Our target is a CoA binding domain protein from Bacillota, with this sequence: MTIQQALDQKVWAVIGATDKTEKFGYKIYKCLKDHGYEVYPVNPNVAEVDGDKCYSSLSALPVVPAVVDFVVPESAGLAALDECKELGISTVWLQPGADKPSVVEKAHALNLHVIQDCVLVQLP

Our starting binder is a nanobody, numbered sequentially along its chain: QLQLVESGGGLVQAGGSMRLSCAASGSIIGVLMGWHRQAPGKQRELVAAIVKDFTDYDDSVKGRFTISRDNTKNTVYLQMNSLKVEDTAVYYCARLAKTGGGSIMYWGQGTQVTVSS

Predicted structure:
């Protein structure tokens, strides 16, 4: 899956979305939302992001997203990859800082489509 | 091809301040620029990033470090205040550059920051 093919998918989740407006997790979520994506924030420590319900996990989402955006530390990213595989989510988008070699290697080992890029660069 | 040149590193006492600079050979407008650091025996980690009007920081440096840029000089800065011994690392300037099939992170050569107690 190319970057453009991923950006053409309508339903997204952001793992590491946050209500702290200065963090990239907020800015990435807000950017996707403002560009008309059906985007779901996922963070077990946060109740709402930009006024929207935040979900504790991917399995708690009301839909299965086509693309999962990762804005989390290595350990959380490794755990979330297992969840992606379990739920049949095939495409993971690893933001800068979330794309440590261990995370990239595991995603490939699970036969996931891996994108290493930044939504804030790709979307105007 | 874009070149990134870091400067400003050196030896500093704990509690002190230091400013790093990263000069890019091309425009940084709309580009994700960042500072990463690598302590001995550790993986390189993102410290701070800037794209458009957005900035973000690793929690360990928030409130102490400030990333900024001057688009007219194609330069990115890292102001480091209240330095701690655990901030000792090689600091790398980074740029996310598009390729034919995605993006890759370009790195400078790095500048050593040593914080003594």
């Amino acid at each position: 899956m190319t970057i453009q093919q991923a950006l053409d998918q309508k339903v997204w989740a952001v793992i590491g979305a946050t209500d702290k407006t200065e963090k990239f997790g907020y800015k990435i979520y807000k950017c996707l939302k403002d560009h008309g994506y059906e985007v779901y924030p996922v963070n077990p420590n946060v109740a709402e992001v930009d006024g929207d319900k935040c979900y504790s996990s991917l399995s708690a989402l009301p839909v299965v997203p086509a693309v999962v955006d990762f804005v989390v530390p290595e350990s959380a990213g490794l755990a979330a990859l297992d969840e992606c595989k379990e739920l049949g989510i095939s495409t993971v988008w690893l933001q800068p800082g979330a794309d440590k070699p261990s995370v990239v290697e595991k995603a490939h080992a699970l036969n996931l489509h891996v994108i290493q890029d930044c939504v804030l660069v790709q979307l105007p | 091809q874009l070149q990134l040149v870091e400067s400003g590193g050196g030896l500093v006492q704990a509690g002190g301040s230091m400013r790093l600079s990263c000069a890019a050979s091309g425009s940084i407008i709309g580009v994700l620029m960042g500072w990463h650091r690598q302590a001995p025996g550790k993986q390189r980690e993102l410290v701070a990033a800037i794209v458009k009007d957005f900035t973000d920081y690793d929690d360990s440096v928030k409130g102490r470090f400030t990333i900024s840029r001057d688009n007219t000089k194609n330069t990115v800065y890292l102001q480091m205040n209240s330095l701690k011994v655990e901030d000792t690392a090689v600091y790398y300037c980074a740029r996310l550059a598009k390729t034919g099939g995605g993006s890759i992170m370009y790195w400078g050569q790095g500048t050593q920051v040593t914080v003594s107690s």

Every structure and binding outcome here comes from computation rather than experiment.

The first trial makes two substitutions in the binder, L32K in CDR1 and L96F in CDR3, and the change is predicted to hurt binding badly. In the starting design, Leu32 rests against the target's Cys118 and Val121, while Leu96 only grazes that area. The variant cannot be placed on the target with confidence. A charged lysine plausibly suits this nonpolar patch poorly, but we cannot separate the two substitutions. The start remains our working design, the one to beat.

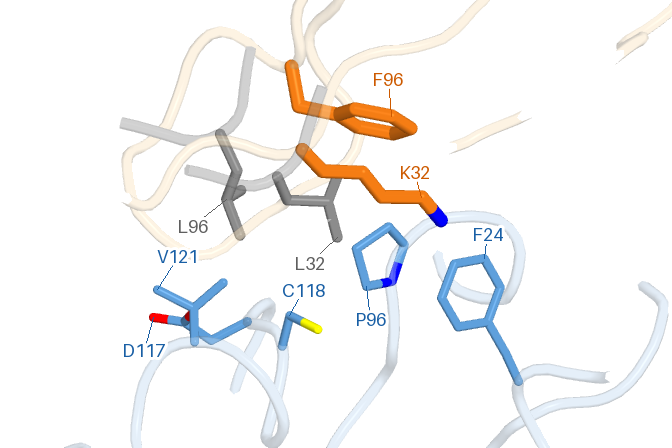
L32K and L96F, with old side chains in gray, new ones in orange, and the target's Phe24, Pro96, Asp117, Cys118 and Val121 in blue. Only one of the repeated predictions is pictured each time, with dashes for its possible hydrogen bonds; the text goes by what most predictions agree on, which may be fewer bonds.

In this binder, the CDR3 substitution S103N reduces predicted binding. Ser103 makes a hydrogen bond to the target's Asp117, and with asparagine there is no reliable model of the complex. Asparagine can form hydrogen bonds too, so perhaps the small size of serine matters here.

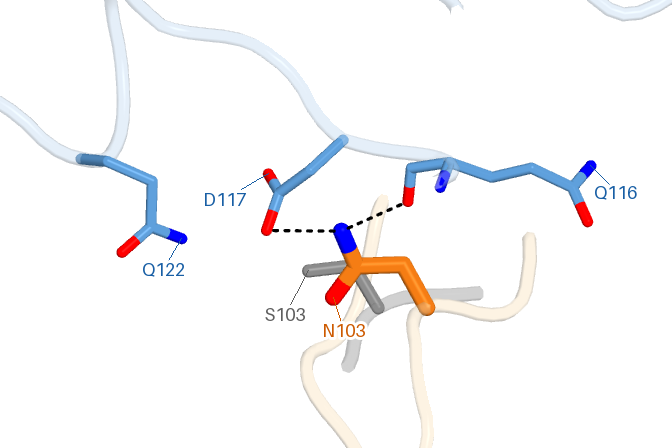
S103N beside the target's Gln116, Asp117 and Gln122.

One position earlier, G102R is likely detrimental to binding, relative to the working design. Gly102 brushes the target's Ile3 and Asp117, whereas the arginine merely brushes Gln116 and gains no salt bridge. Such faint contacts do little to explain the loss.

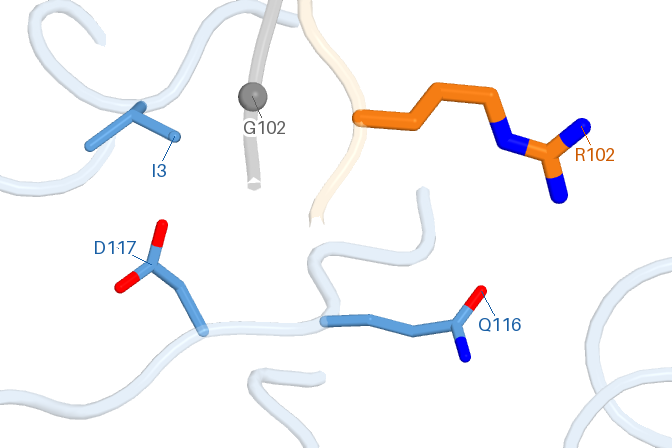
G102R with the target's Ile3, Gln116 and Asp117.

Now we pair D56N in CDR2 with G102L, a change expected to hurt binding severely. Asp56 has several jobs: it lies against the target's Lys23 and Phe24, forms a salt bridge with that lysine, and hydrogen bonds to the Phe24 backbone. Asparagine gives up the charge, and leucine adds bulk to CDR3. Either could matter, and the variant's position is too uncertain to tell us more.

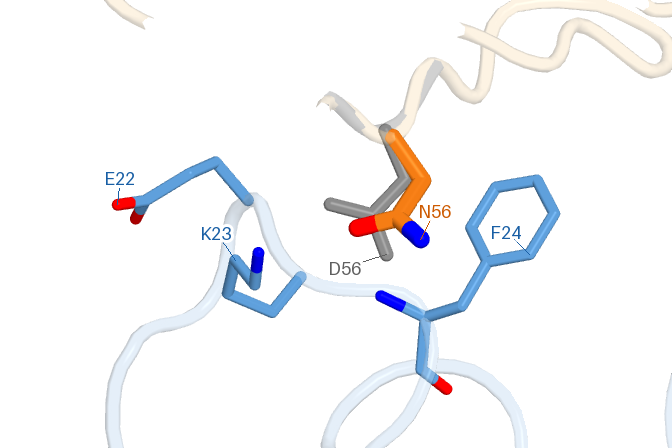
D56N, with the variant laid onto the earlier design's pose, near the target's Glu22, Lys23 and Phe24.

Staying in CDR2, K52R with F54L greatly boosts predicted binding. Lys52 hydrogen bonds to the target's backbone at Leu120 and Leu123; arginine keeps the Leu120 bond and settles against Pro124. Leu54 touches the target's Lys27 and Leu120, just as the phenylalanine does, and the binder's Leu32 picks up the target's Pro96. The broad guanidinium group may fit better, or the smaller leucine may ease the packing, so the credit goes to the pair. Both enter the working design.

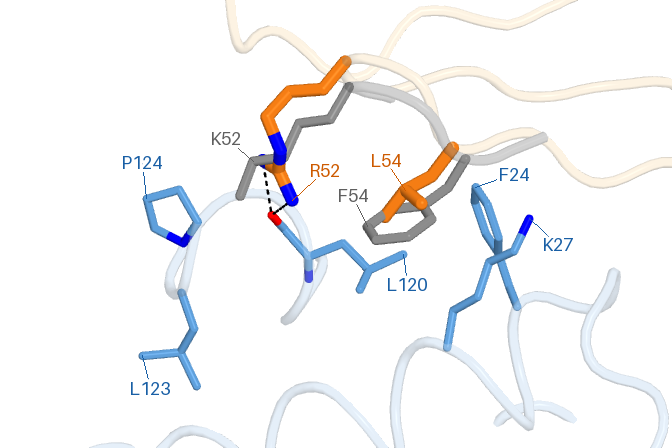
K52R and F54L among the target's Phe24, Lys27, Leu120, Leu123 and Pro124.

Relative to that new working design, T99Q in CDR3 is likely beneficial for binding. Neither threonine nor glutamine holds a lasting contact with the target. Elsewhere, the binder's Leu32 gains packing against the target's Val121, so the effect may be indirect, but the contacts at position 99 do not explain it. We carry Gln99 forward.

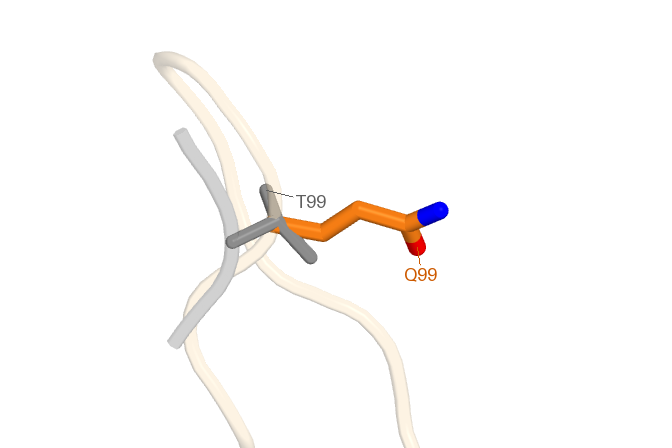
T99Q, with no target residue close enough to be drawn.

The next trial combines L32K with G101Y in CDR3, and it is predicted to hurt binding sharply. Leu32 now sits against the target's Pro96, Cys118 and Val121, and Gly101 shares a backbone hydrogen bond with the target's Ile3. The variant finds no dependable placement. Both trials containing Lys32 behave this way, which suggests that the patch prefers a hydrophobic partner, although neither tests lysine alone.

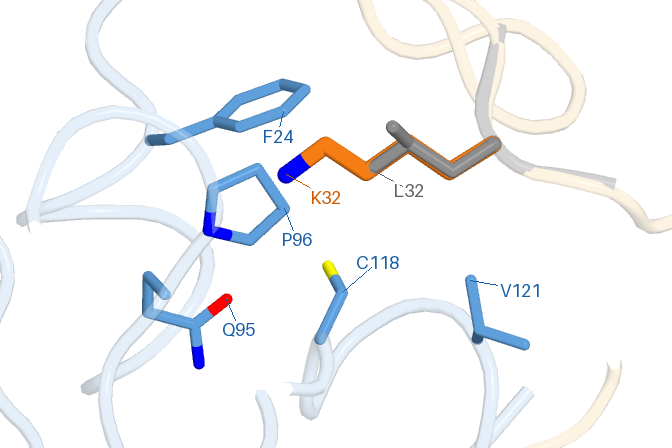
L32K, with the variant laid onto the earlier design's pose, near the target's Phe24, Gln95, Pro96, Cys118 and Val121.

V51M in CDR2, together with G101H, strongly reduces computed binding. Val51 touches the target's Leu120, and the longer methionine reaches Val121 as well. However, His101 only skims the target's Ile3, without the backbone hydrogen bond. The binder's Arg52 also loses its hold on the target's Leu120 and Pro124, and Leu32 leaves Val121. The added reach seems a poor exchange for those losses.

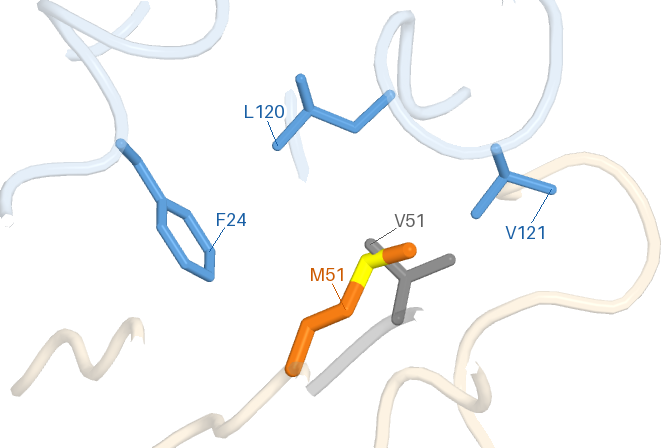
V51M with the target's Phe24, Leu120 and Val121.

What about D56E, which lengthens the acidic side chain by one carbon? It is likely neutral for binding. Glu56 still lies against the target's Lys23 and Phe24 and bonds to the Phe24 backbone, but the salt bridge is gone. Elsewhere, the binder's Leu32 trades the target's Cys118 and Val121 for Phe24, and Ser103 gains a backbone hydrogen bond to the target's Gln116. Gains and losses may roughly cancel, and we keep Asp56.

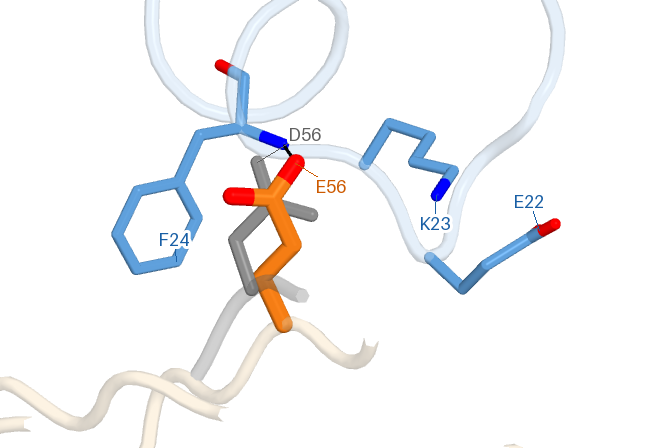
D56E beside the target's Glu22, Lys23 and Phe24.

Making R52V and D56F together is expected to hurt binding a great deal. Neither new side chain can form the hydrogen bonds that Arg52 and Asp56 make to the target's backbone at Leu120 and Phe24, nor the salt bridge to its Lys23. No trustworthy arrangement emerges, so we cannot divide the blame.

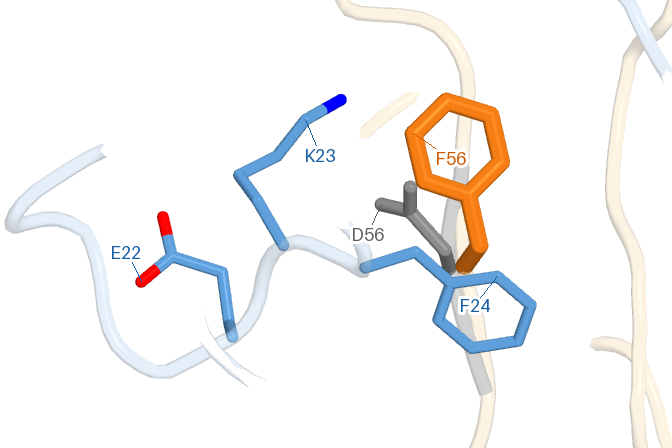
D56F, with the variant laid onto the earlier design's pose, near the target's Glu22, Lys23 and Phe24.

On its own, R52N greatly reduces predicted binding. Where arginine bonds to the target's Leu120 backbone and leans on Pro124, asparagine makes no persistent contact. The binder's Leu32 also comes away from the target's Cys118 and Val121. Here we have isolated position 52, and since both lysine and arginine reach that backbone, the natural inference is that it takes a long hydrogen bond donor.

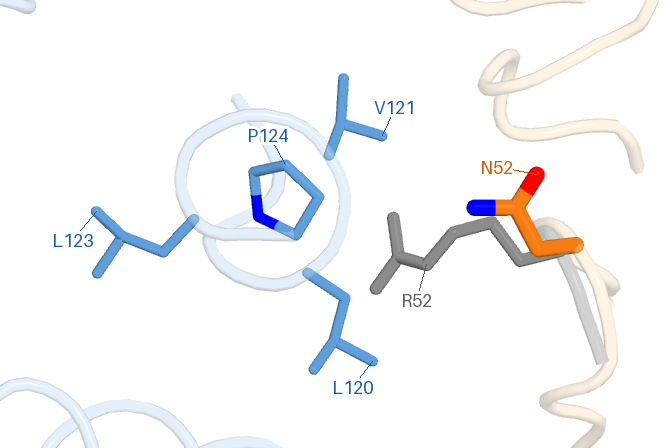
R52N with the target's Leu120, Val121, Leu123 and Pro124.

Back in CDR3, G102A is likely neutral for binding, relative to the working design. Alanine grazes the target's Ile3 as glycine does, and the neighboring Ser103 adds some packing against the target's Asp117. There seems to be room for a methyl group but little reward for it, so Gly102 stays.

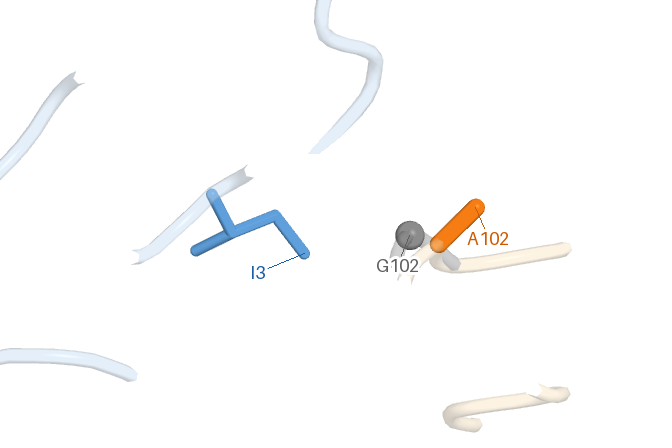
G102A next to the target's Ile3.

The combined L54R and D56Q change is predicted to hurt binding heavily. Arg54 still touches the target's Lys27 and Leu120, but brings a positive charge toward that lysine. Gln56 retains its packing and hydrogen bond with the target's Phe24 while losing Lys23, salt bridge included. Both substitutions make CDR2 more positive beside two target lysines, which could account for the result.

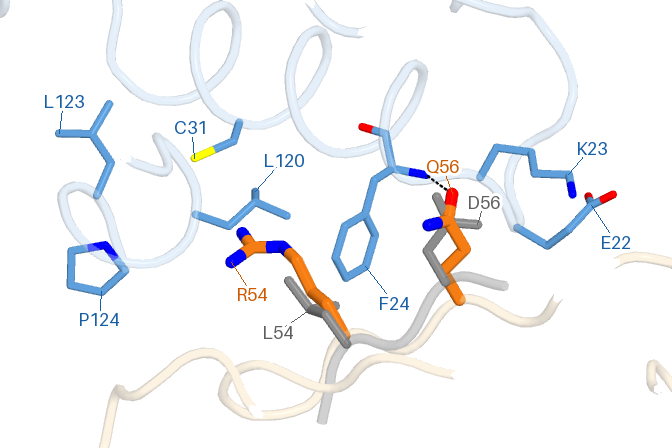
L54R and D56Q with the target's Glu22, Lys23, Phe24, Cys31, Leu120, Leu123 and Pro124.

In the same loop, V51I with D56S reduces modelled binding. Ile51 extends its contacts from the target's Leu120 to Phe24 and Val121. Ser56 still touches Phe24, but has neither the salt bridge nor the hydrogen bond of aspartate. As in the methionine trial, a larger residue at 51 coincides with the binder's Leu32 and Arg52 losing the target's Val121 and Pro124, respectively. That hints at crowding, though each trial includes a second substitution.

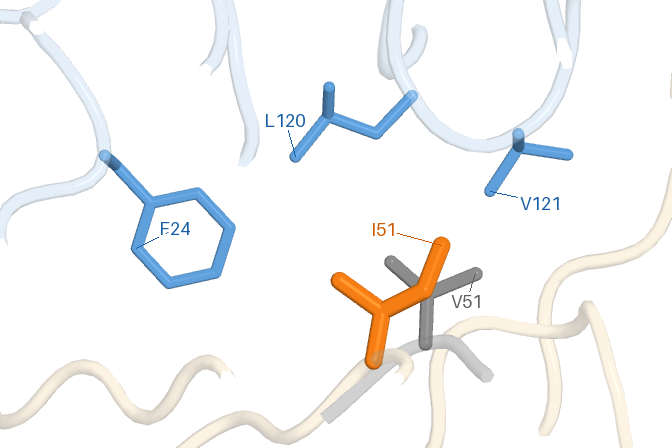
V51I beside the target's Phe24, Leu120 and Val121.

G102A combined with S103R is likely very detrimental to binding. Arg103 forms a salt bridge with the target's Asp99 and lies against Gln116, but serine's hydrogen bond to Asp117 disappears, along with some packing elsewhere. Because G102A alone makes little difference, the arginine is the probable cause. Notice that a new salt bridge need not make up for what it displaces.

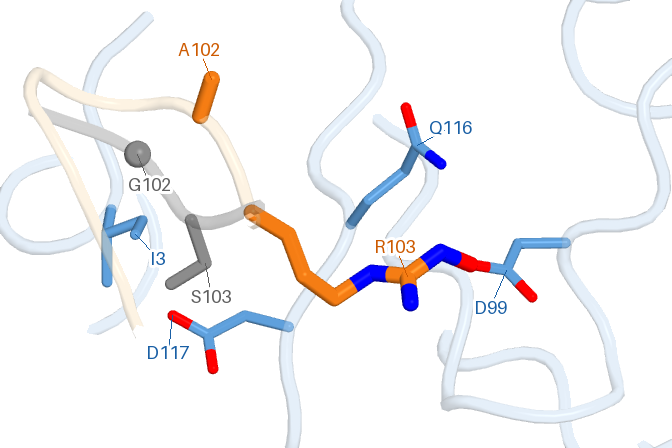
S103R and G102A with the target's Ile3, Asp99, Gln116 and Asp117.

Next come R52G and L54F, the latter restoring the starting phenylalanine, and this change is computed to hurt binding severely. Glycine has no side chain to reach the target's Leu120 or Pro124. The binder shifts, with Phe54 leaving Leu120 to lie against the target's Thr21, Glu22, Phe24 and Lys27, and Thr55 losing its backbone hydrogen bond to that lysine. This agrees with R52N, although Phe54 may contribute.

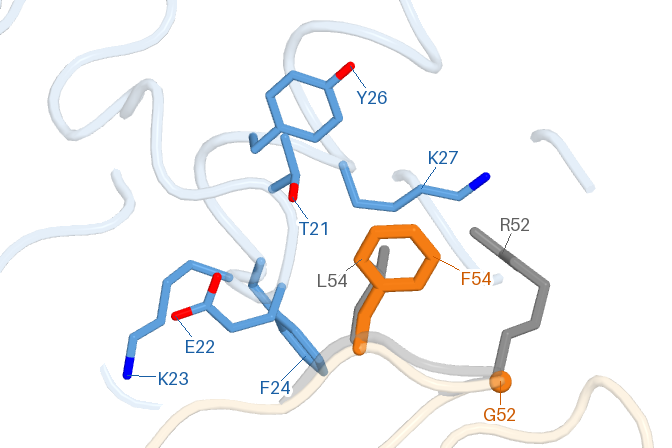
L54F and R52G, with the old binder laid onto the new pose, near the target's Thr21, Glu22, Lys23, Phe24, Tyr26 and Lys27.

In this binder, L54V with D56I boosts predicted binding. Val54 keeps the target's Lys27 and swaps Leu120 for Phe24. Ile56 gives up the polar bonds of aspartate and nestles against the target's Phe24 and Pro96, whose nonpolar rings suit a branched hydrocarbon. The binder shifts, losing some earlier packing, while its framework Gln43 meets the target's Pro101 and hydrogen bonds to Glu105. The pair appears to support a different fit that can do without the Lys23 salt bridge, and both substitutions join the working design.

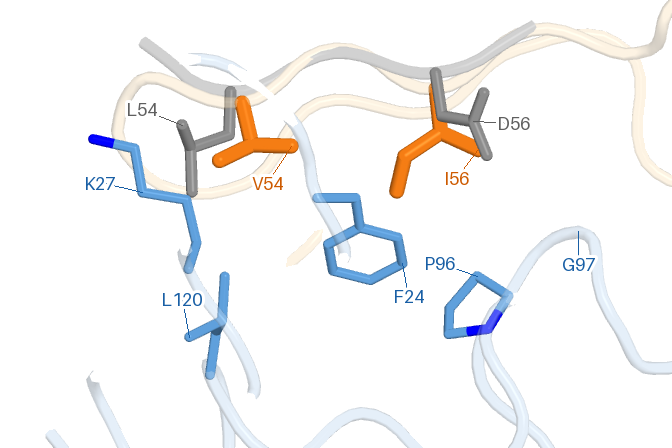
D56I and L54V, with the old binder laid onto the new pose, near the target's Phe24, Lys27, Pro96, Gly97 and Leu120.

Against this working design, D58K in CDR2 with G101L is likely highly detrimental to binding. Asp58 forms a salt bridge with the target's Lys100, so lysine replaces an attraction with two like charges side by side. Gly101, which now shares a backbone hydrogen bond with the target's Gln4, becomes a leucine with no stable contact. The binder moves again, and its Val51 and Arg52 lose their packing against the target's Leu120. Both substitutions could contribute, and we keep neither.

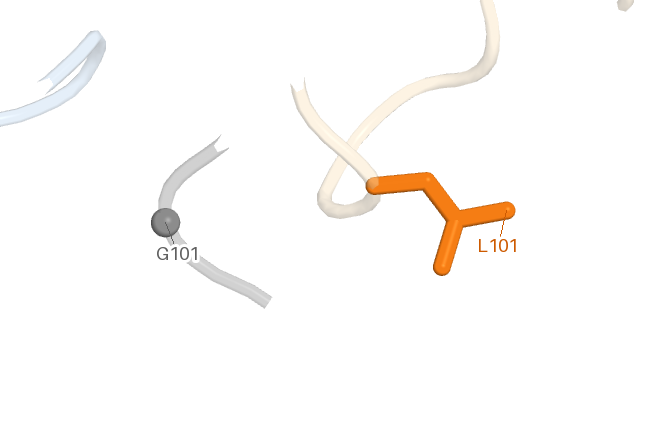
G101L, with the old binder laid onto the new pose and no target residue close enough to be drawn.

The best design of the series therefore carries K52R, F54V, D56I and T99Q. It is predicted to bind far better than the start, and its interface is modelled with confidence.

Here is its sequence: QLQLVESGGGLVQAGGSMRLSCAASGSIIGVLMGWHRQAPGKQRELVAAIVRDVTIYDDSVKGRFTISRDNTKNTVYLQMNSLKVEDTAVYYCARLAKQGGGSIMYWGQGTQVTVSS

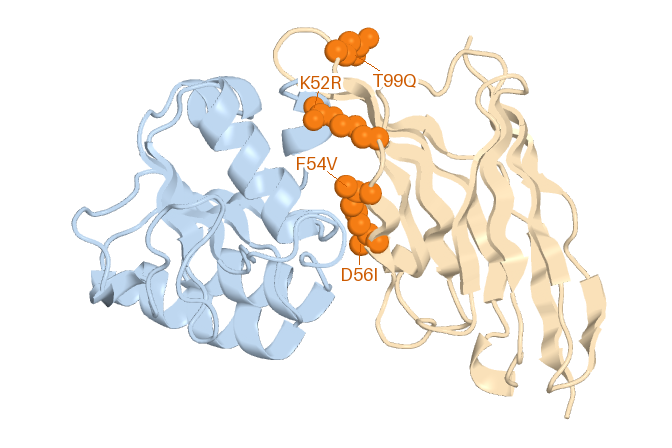
The whole final complex, with the target in pale blue, the binder in pale orange, and side chains that differ from the start as orange spheres.

So what does this target want? The predictions favor aliphatic side chains over its nonpolar surface at Phe24, Pro96, Cys118 and Leu120. The binder supplies them through Leu32, Leu46, Val51, Val54 and Ile56, the last two supported only as a pair. At binder position 52, they favor a long donor such as arginine, able to reach the target's backbone at Leu120 and Leu123.

Around that core, the favored design matches polar groups. Its Asp53 and Asp58 pair with the target's Lys27 and Lys100, and its Gln43 bonds to the target's Glu105. In CDR3, Lys98 and Gly102 engage the target's Gln122, while Gly101 and Ser103 bond to the target's Gln4 and Asp117. Small residues fare best from 101 to 103, and glutamine is preferred to threonine at 99 for reasons the contacts leave open.

The clearest things to avoid in the binder are a short side chain at 52, arginine at 102, and larger replacements for Ser103. With less certainty, because the evidence comes from paired substitutions, the predictions also favor keeping positive charge away from positions 32, 54 and 58, and extra bulk away from 51 and 101.